Engineer: The target is a DUF4170 domain-containing protein from Pseudomonadota, possibly just one domain of it. Its sequence is: MAKTFWVVGGEYADTDFIMIAGGGAPERHGPFAAYDDAKDEWARLSWEHIDDAHVRYTIDTEDARAYWVVGGEYADTGFVDMASGQQEERYGPFQSYKEAQALWQQMSWKHIDDAHVRYRIDHV

The starting design, a 68-residue minibinder, is: NDMAMREFLMGLLEQIQFLHYLQLEIVENAEDGFTDEQEAAYDFHAEQKKKLNAIFVYYAIKFRKAKQ

In silico complex, binder last:
């Protein structure tokens, strides 16, 4: 059962709404115990940015079973510890494996020349 | 006019978010995976979201260009 709701998003690089402009993690607003409270924040953010075609927000849950693309630059090719100054990147939640796979593929191609960059799909 | 376009775009976002909410409910109610009925509903909502997104993007880009 989902425990909390979050409003997730921001300005994306493209109108596929997958990658944040500048490459960072999306904004996360919350947590909200009630869907209606998340909906109010979602509406506020959506209205505030309605003139910007690259801005999108969604209401997601933290504990719902979902797919995530997780990874980034690791210290070595053991892919255990992140490189100095790096934190593990997390992209999602995605409602389907196919959506997560699309991002995983995009990130993998973007970083194909960097042997220390690795991403995986987690289902939690 | 500009406010009418904003209201249209916001209406599209409301519909997209409602379909997204329906998908969240399916995921919340699933156990070890989707039943055939859950998968069909989930995919239907996903396809409707895709169509509405295409419409949103088309008009949102035109609206932004008209303001430039």
């Amino acid at each position: 059962m989902a425990k909390t709701f979050w409003v997730v998003g921001g300005e994306y690089a493209d109108t596929d709404f997958i990658m944040i402009a500048g490459g960072g993690a999306p904004e996360r607003h919350g947590p909200f115990a009630a869907y209606d409270d998340a909906k109010d924040e979602w509406a506020r953010l959506s209205w505030e940015h309605i003139d910007d075609a690259h801005v999108r927000y969604t209401i997601d849950t933290e504990d719902a079973r979902a797919y995530w693309v997780v990874g980034g630059e690791y210290a070595d090719t053991g892919f255990v510890d992140m490189a100095s100054g790096q934190q593990e990147e997390r992209y999602g939640p995605f409602q389907s494996y196919k959506e997560a796979q699309a991002l995983w593929q995009q990130m993998s191609w973007k970083h194909i020349d960097d042997a220390h960059v690795r991403y995986r799909i987690d289902h939690v | 006019n500009d406010m009418a376009m904003r209201e249209f775009l916001m209406g599209l976002l409301e519909q997209i978010q409602f379909l997204h909410y329906l998908q969240l409910e399916i995921v919340e109610n699933a156990e070890d995976g989707f039943t055939d009925e859950q998968e069909a509903a989930y995919d239907f909502h996903a396809e409707q979201k895709k169509k509405l997104n295409a419409i949103f993007v088309y008009y949102a880009i035109k609206f932004r260009k008209a303001k430039q």

Where does it sit?

Analyst: Its first helix lies along target W42, W47 and I50, reaching I59 and D60. Its second meets target D51 to R56, and Q95. All structures and outcomes here are computed, and none has been measured.

Engineer: The first step is L24Q. Binder L24, in helix 1, only grazes target I59, D60, T61 and Q95. What outcome would you anticipate?

Analyst: A predicted decline. Q24 still grazes I59 to T61, and binder F63 leaves target D51. The amide probably finds no partner to repay the loss of leucine.

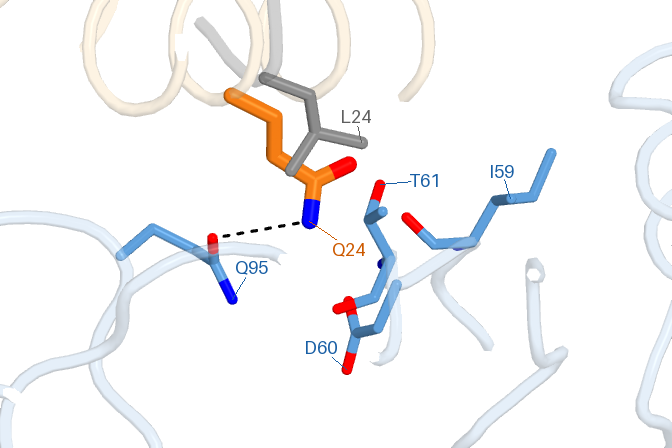
L24Q near target I59, D60, T61 and Q95, with the old side chain gray, the new one orange and target residues blue. Throughout, dashed lines are the polar contacts of just the one model drawn; the discussion ignores those that don't recur across predictions.

Engineer: Are M10F and G33P worth pursuing? Binder M10, in helix 1, rests against target W42, A43, S46, W47 and I50; loop residue G33 has no steady contact.

Analyst: Yes, predicted binding improves, and this becomes the parent. F10 keeps those neighbours except I50, while P33 stays clear. Binder Y42 and D43 gain polar links to target E99 and K98. A ring may suit the tryptophans and proline may stiffen the loop, but their effects aren't separated.

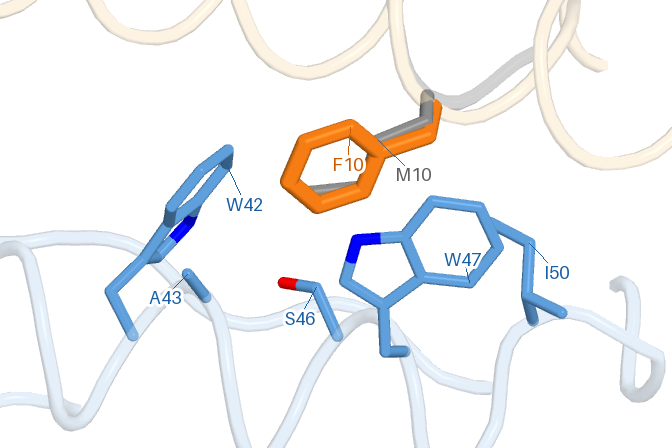
M10F with target W42, A43, S46, W47 and I50.

Engineer: In this parent, binder L24 leans on target Q95. Is L24Q stronger or weaker?

Analyst: Weaker, in the prediction. Q24 hydrogen-bonds to the backbone of target I59 and T61 and meets D60, but leaves Q95. Those bonds may not repay the lost packing and displaced water.

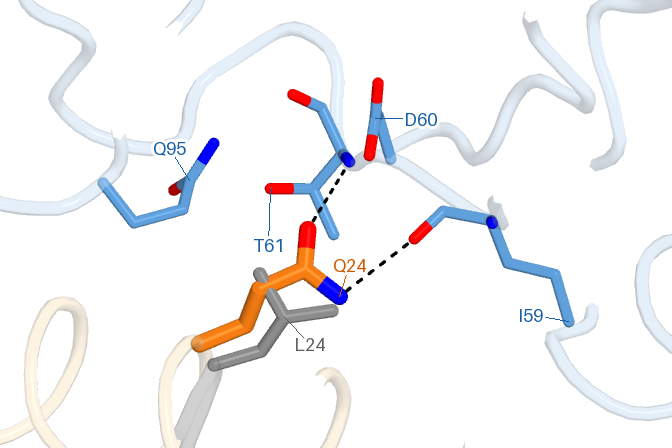
L24Q with target I59, D60, T61 and Q95.

Engineer: Predict complex formation with Y21E and L24Q together. Binder Y21, in helix 1, lies against target Y35, and L24 against Q95.

Analyst: It is predicted to be about unaffected, so the parent stays. E21 adds a hydrogen bond to Y35, and Q24 bonds to the same target backbone. Since L24Q alone does worse, Y21E seems to offset it.

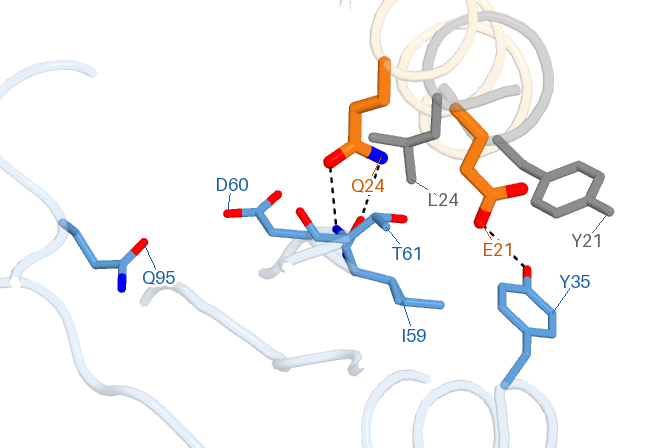
L24Q and Y21E with target Y35, I59, D60, T61 and Q95.

Engineer: Binder E28, late in helix 1, forms a salt bridge with target K3. What would you expect from E28L?

Analyst: Essentially no predicted change, and it isn't kept. L28 nestles against target K3, T61 and D63, perhaps making up for the bridge.

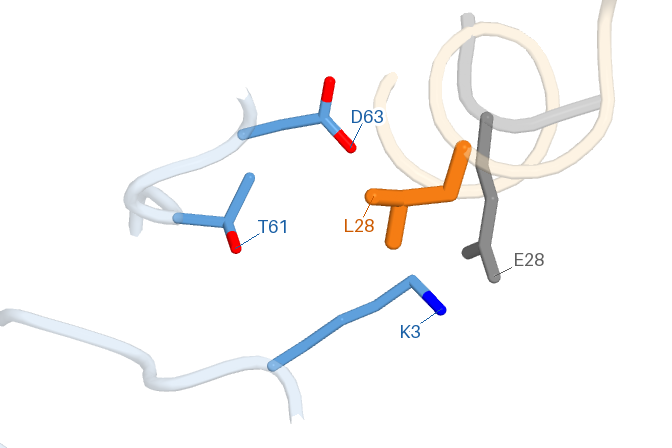
E28L with target K3, T61 and D63.

Engineer: Is F10E worth pursuing? Binder F10 covers target W42, A43, S46 and W47.

Analyst: No, predicted binding is worse. E10 reaches only W47 and I50, and binder R6 loses its salt bridge to target D51. A carboxylate probably pays to shed water beside this largely nonpolar patch.

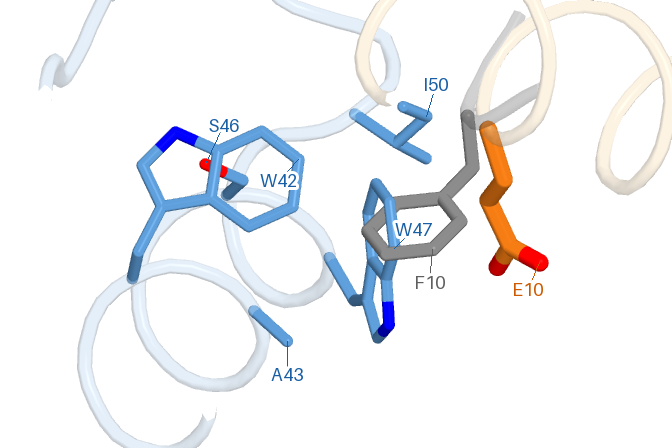
F10E with target W42, A43, S46, W47 and I50.

Engineer: Stronger or weaker with Y21E, D32G and K62E? Binder Y21 touches target Y35; D32 in the loop and K62 in helix 2 have no steady partners.

Analyst: Weaker, as modelled. E21 again bonds to Y35, and G32 and E62 stay clear. Binder L24 loses target Q95, and binder Y42 loses target S96 and E99. A looser loop or altered charge could be responsible.

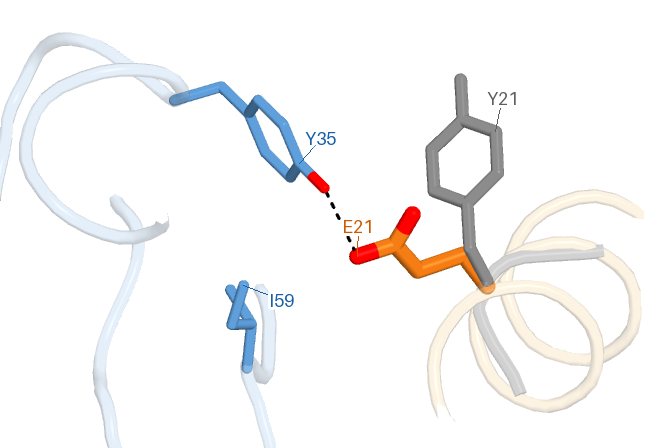
Y21E near target Y35 and I59, with the old binder laid onto the new pose.

Engineer: Predict complex formation with Y21E, H45Y and N53S. Besides Y21 on target Y35, these replace helix 2 residues H45, which has no steady contact, and N53, which hydrogen-bonds to target R56.

Analyst: It is predicted to be favoured, and all three enter the parent. E21 bonds to Y35, S53 keeps the R56 bond, and Y45 stays off the target. Binder M3, F10 and I61 gain contact with target W47, I50 and A53, respectively. The helices may seat better, though no single substitution can be credited.

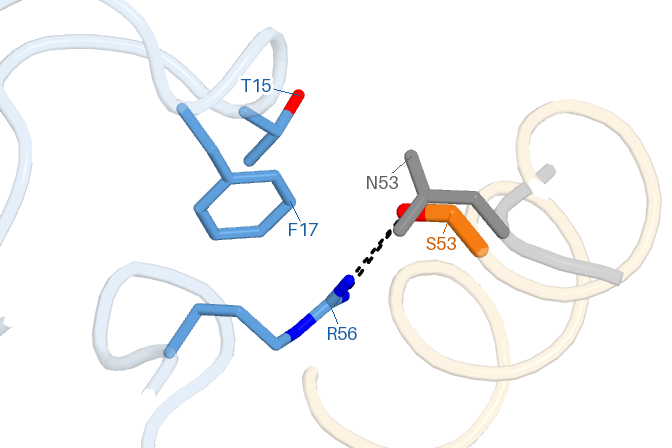
N53S with target T15, F17 and R56.

Engineer: What do you anticipate from R6E, E39K and A60M? Binder R6, in helix 1, lies on target W47 and I50. In helix 2, E39 pairs with target K98 and A60 touches target A53.

Analyst: A large predicted decline. E6 keeps its neighbours, K39 loses K98, and M60 reaches target I50 and D51 as well. Binder I61 and F63 lose their hold. Charge reversals near target D51 and K98, and extra bulk at 60, could each contribute.

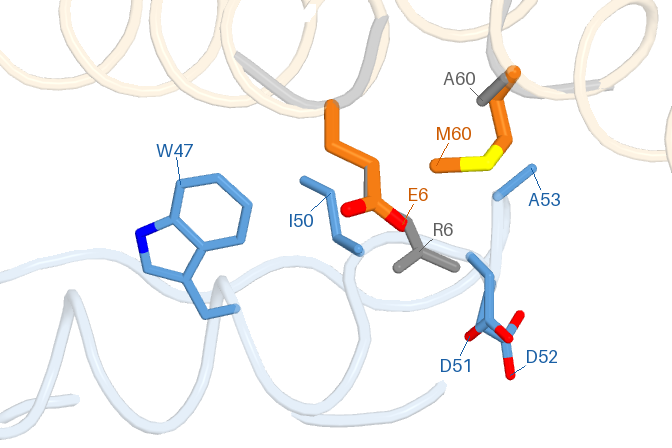
A60M and R6E with target W47 and I50 to A53, the old binder laid onto the new pose.

Engineer: Are L9M, F10M and V27I worth pursuing? In helix 1, binder L9 touches target I50, F10 the patch around target W42 and W47, and V27 target Q95.

Analyst: No, they are predicted to bind worse. Each keeps the same partners, so contacts explain little. Flexible methionines may fit less snugly.

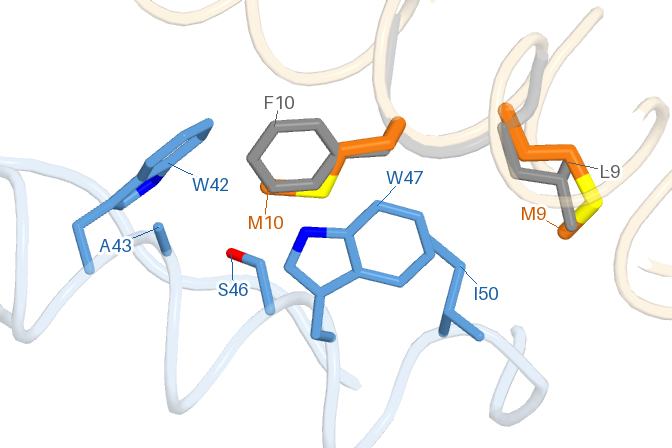
F10M and L9M with target W42, A43, S46, W47 and I50.

Engineer: Stronger or weaker with E7R and D43S? Binder E7, in helix 1, skims target W47; D43, in helix 2, has no steady contact in this parent.

Analyst: Much weaker, by prediction. R7 and S43 make no new contacts, while binder I61 and F63 leave target A53 and D51. The local contacts don't account for so large a drop.

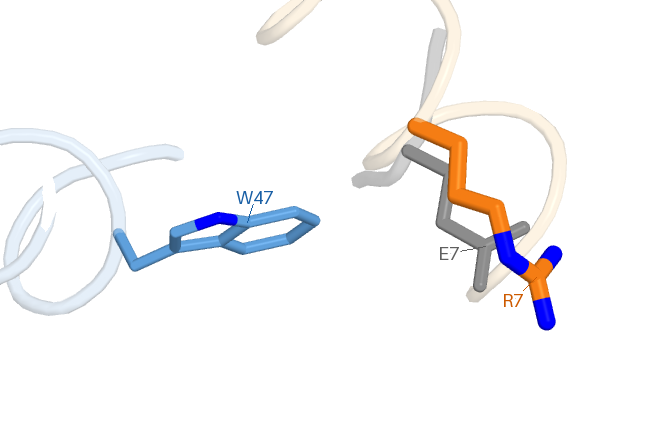
E7R beside target W47.

Engineer: Predict complex formation with F10H, V27N and F56H. Binder F10 covers the tryptophan patch, V27 touches target Q95, and F56, in helix 2, brushes target I50, D52, A53 and R56.

Analyst: It is predicted to be disfavoured. H10 hydrogen-bonds to target W47 but loses A43 and S46. N27 bonds to the Q95 backbone, and H56 remains marginal. The new bonds probably can't replace the nonpolar surface removed.

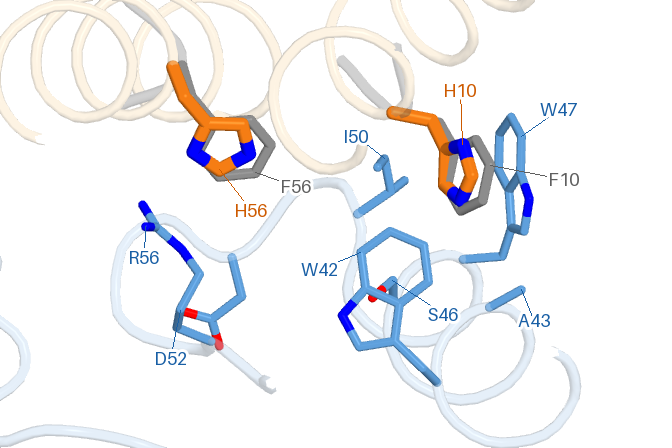
F10H and F56H with target W42, A43, S46, W47, I50, D52 and R56.

Engineer: Binder A60 sits against target A53. What would you anticipate from A60L alone?

Analyst: A predicted decline. L60 adds target D51, but binder F10, I61 and F63 lose target I50, A53 and D51, respectively. The larger side chain probably props the surfaces apart.

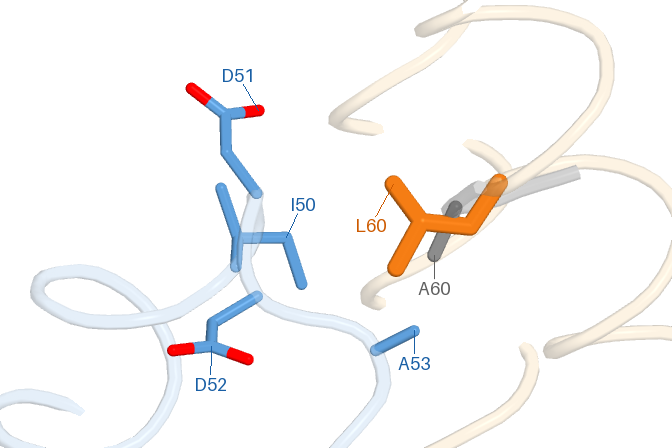
A60L with target I50, D51, D52 and A53.

Engineer: Are V27L, E28Y and I61V worth pursuing? Binder V27 touches target Q95, E28 pairs with target K3, and I61, in helix 2, rests on target A53.

Analyst: No, modelled binding is worse. L27 and V61 only skim the target, and Y28 touches K3 without a salt bridge. Since E28L is tolerated, looser packing may matter more than the lost charge.

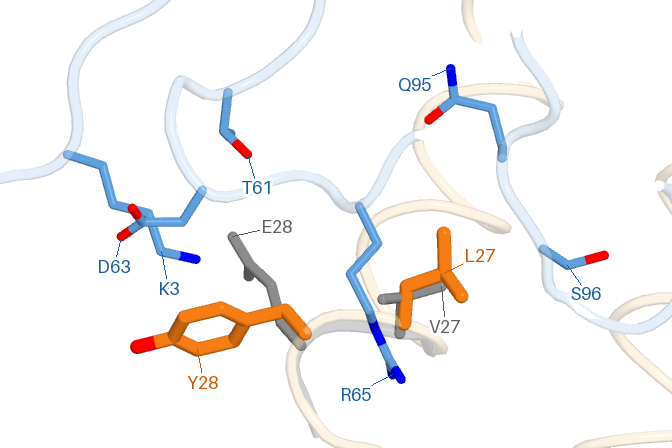
V27L and E28Y with target K3, T61, D63, R65, Q95 and S96.

Engineer: Stronger or weaker with I16V, E39R and D43N? Binder I16, in helix 1, grazes target R56, E39 pairs with target K98, and D43 has no steady partner.

Analyst: Predicted weaker. V16 still grazes R56, while R39 and N43 merely brush target Q95. The K98 bridge is gone, and removing acids near that lysine is a likely cause.

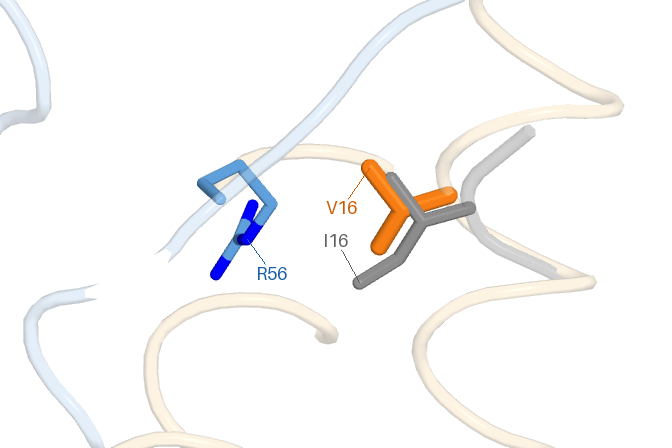
I16V beside target R56.

Engineer: Predict complex formation for L24Q in the current parent, where binder L24 rests on target Q95.

Analyst: It is predicted to be favoured, and becomes the parent. Q24 bonds to the backbone of target I59 and T61 while keeping Q95, and binder H20 gains target T58. With E21, Y45 and S53 present, glutamine apparently gets its bonds without sacrificing packing.

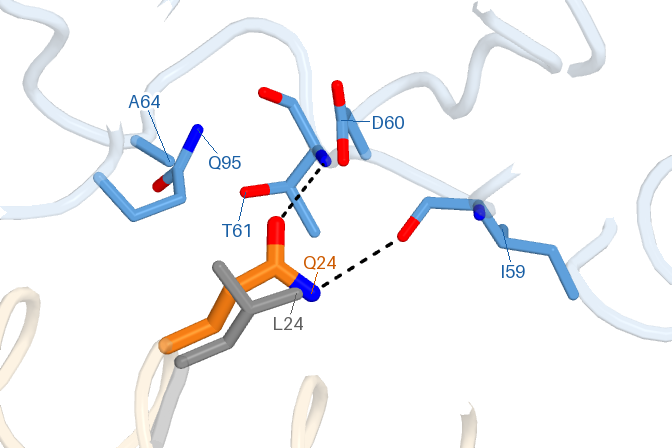
L24Q with target I59, D60, T61, A64 and Q95.

Engineer: What would you anticipate from A60E and R64H? In helix 2, binder A60 touches target A53, and R64 skims target D51 and D52.

Analyst: A large predicted decline. E60 bonds to the D52 backbone but brings its negative charge close to D51, and H64 only brushes D51. Binder F10, I61 and F63 lose the same contacts as with A60L, suggesting crowding compounded by repulsion.

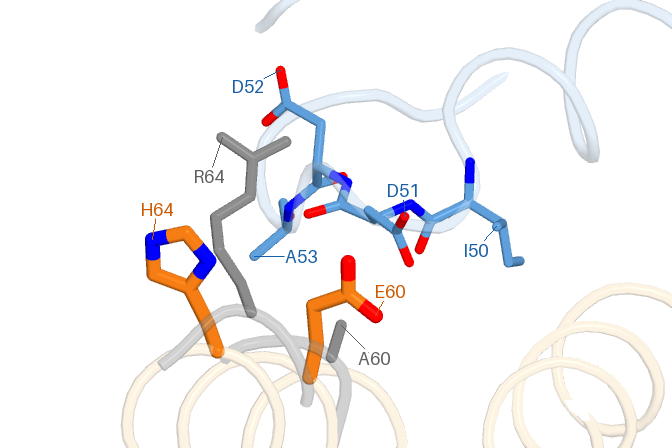
A60E and R64H with target I50, D51, D52 and A53.

Engineer: Which design is best overall?

Analyst: The one carrying M10F, Y21E, L24Q, G33P, H45Y and N53S. Its modelled interface is confident, and it is predicted to bind far better than the start: NDMAMREFLFGLLEQIQFLHELQQEIVENAEDPFTDEQEAAYDFYAEQKKKLSAIFVYYAIKFRKAKQ

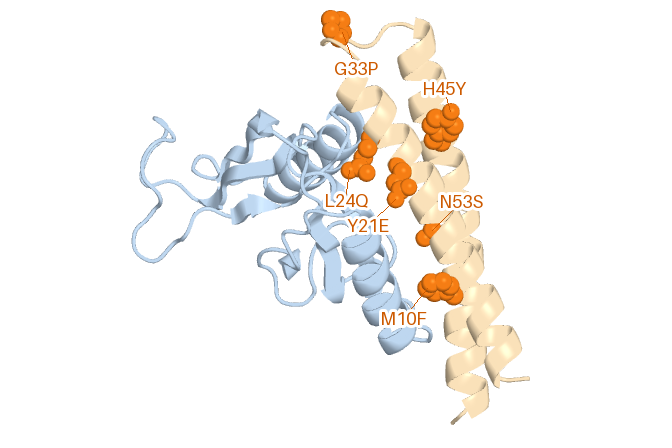
The whole final complex, with the target pale blue, the binder pale orange and side chains that differ from the start as orange spheres.

Engineer: So what does this target want?

Analyst: The predictions favour nonpolar cover for target W42, W47 and I50, with phenylalanine at binder position 10, flanked by L9 and L13. Further along, they favour polar side chains: binder Q17 and Q24 bonding to the target backbone around I59, H20 to target D60, and E21 to target Y35. Q24 helps only in the background containing E21, Y45 and S53.

On helix 2, they favour acids at binder 39 and 43 facing target K98, a hydrogen-bonding residue at 53 for target R56, and a small alanine at 60, which appears to let binder I61 and F63 reach target A53 and D51. They argue against charge at 10, bulk at 60, acids beside target D51 and positive charge at 39, though the last two appear only in combined substitutions.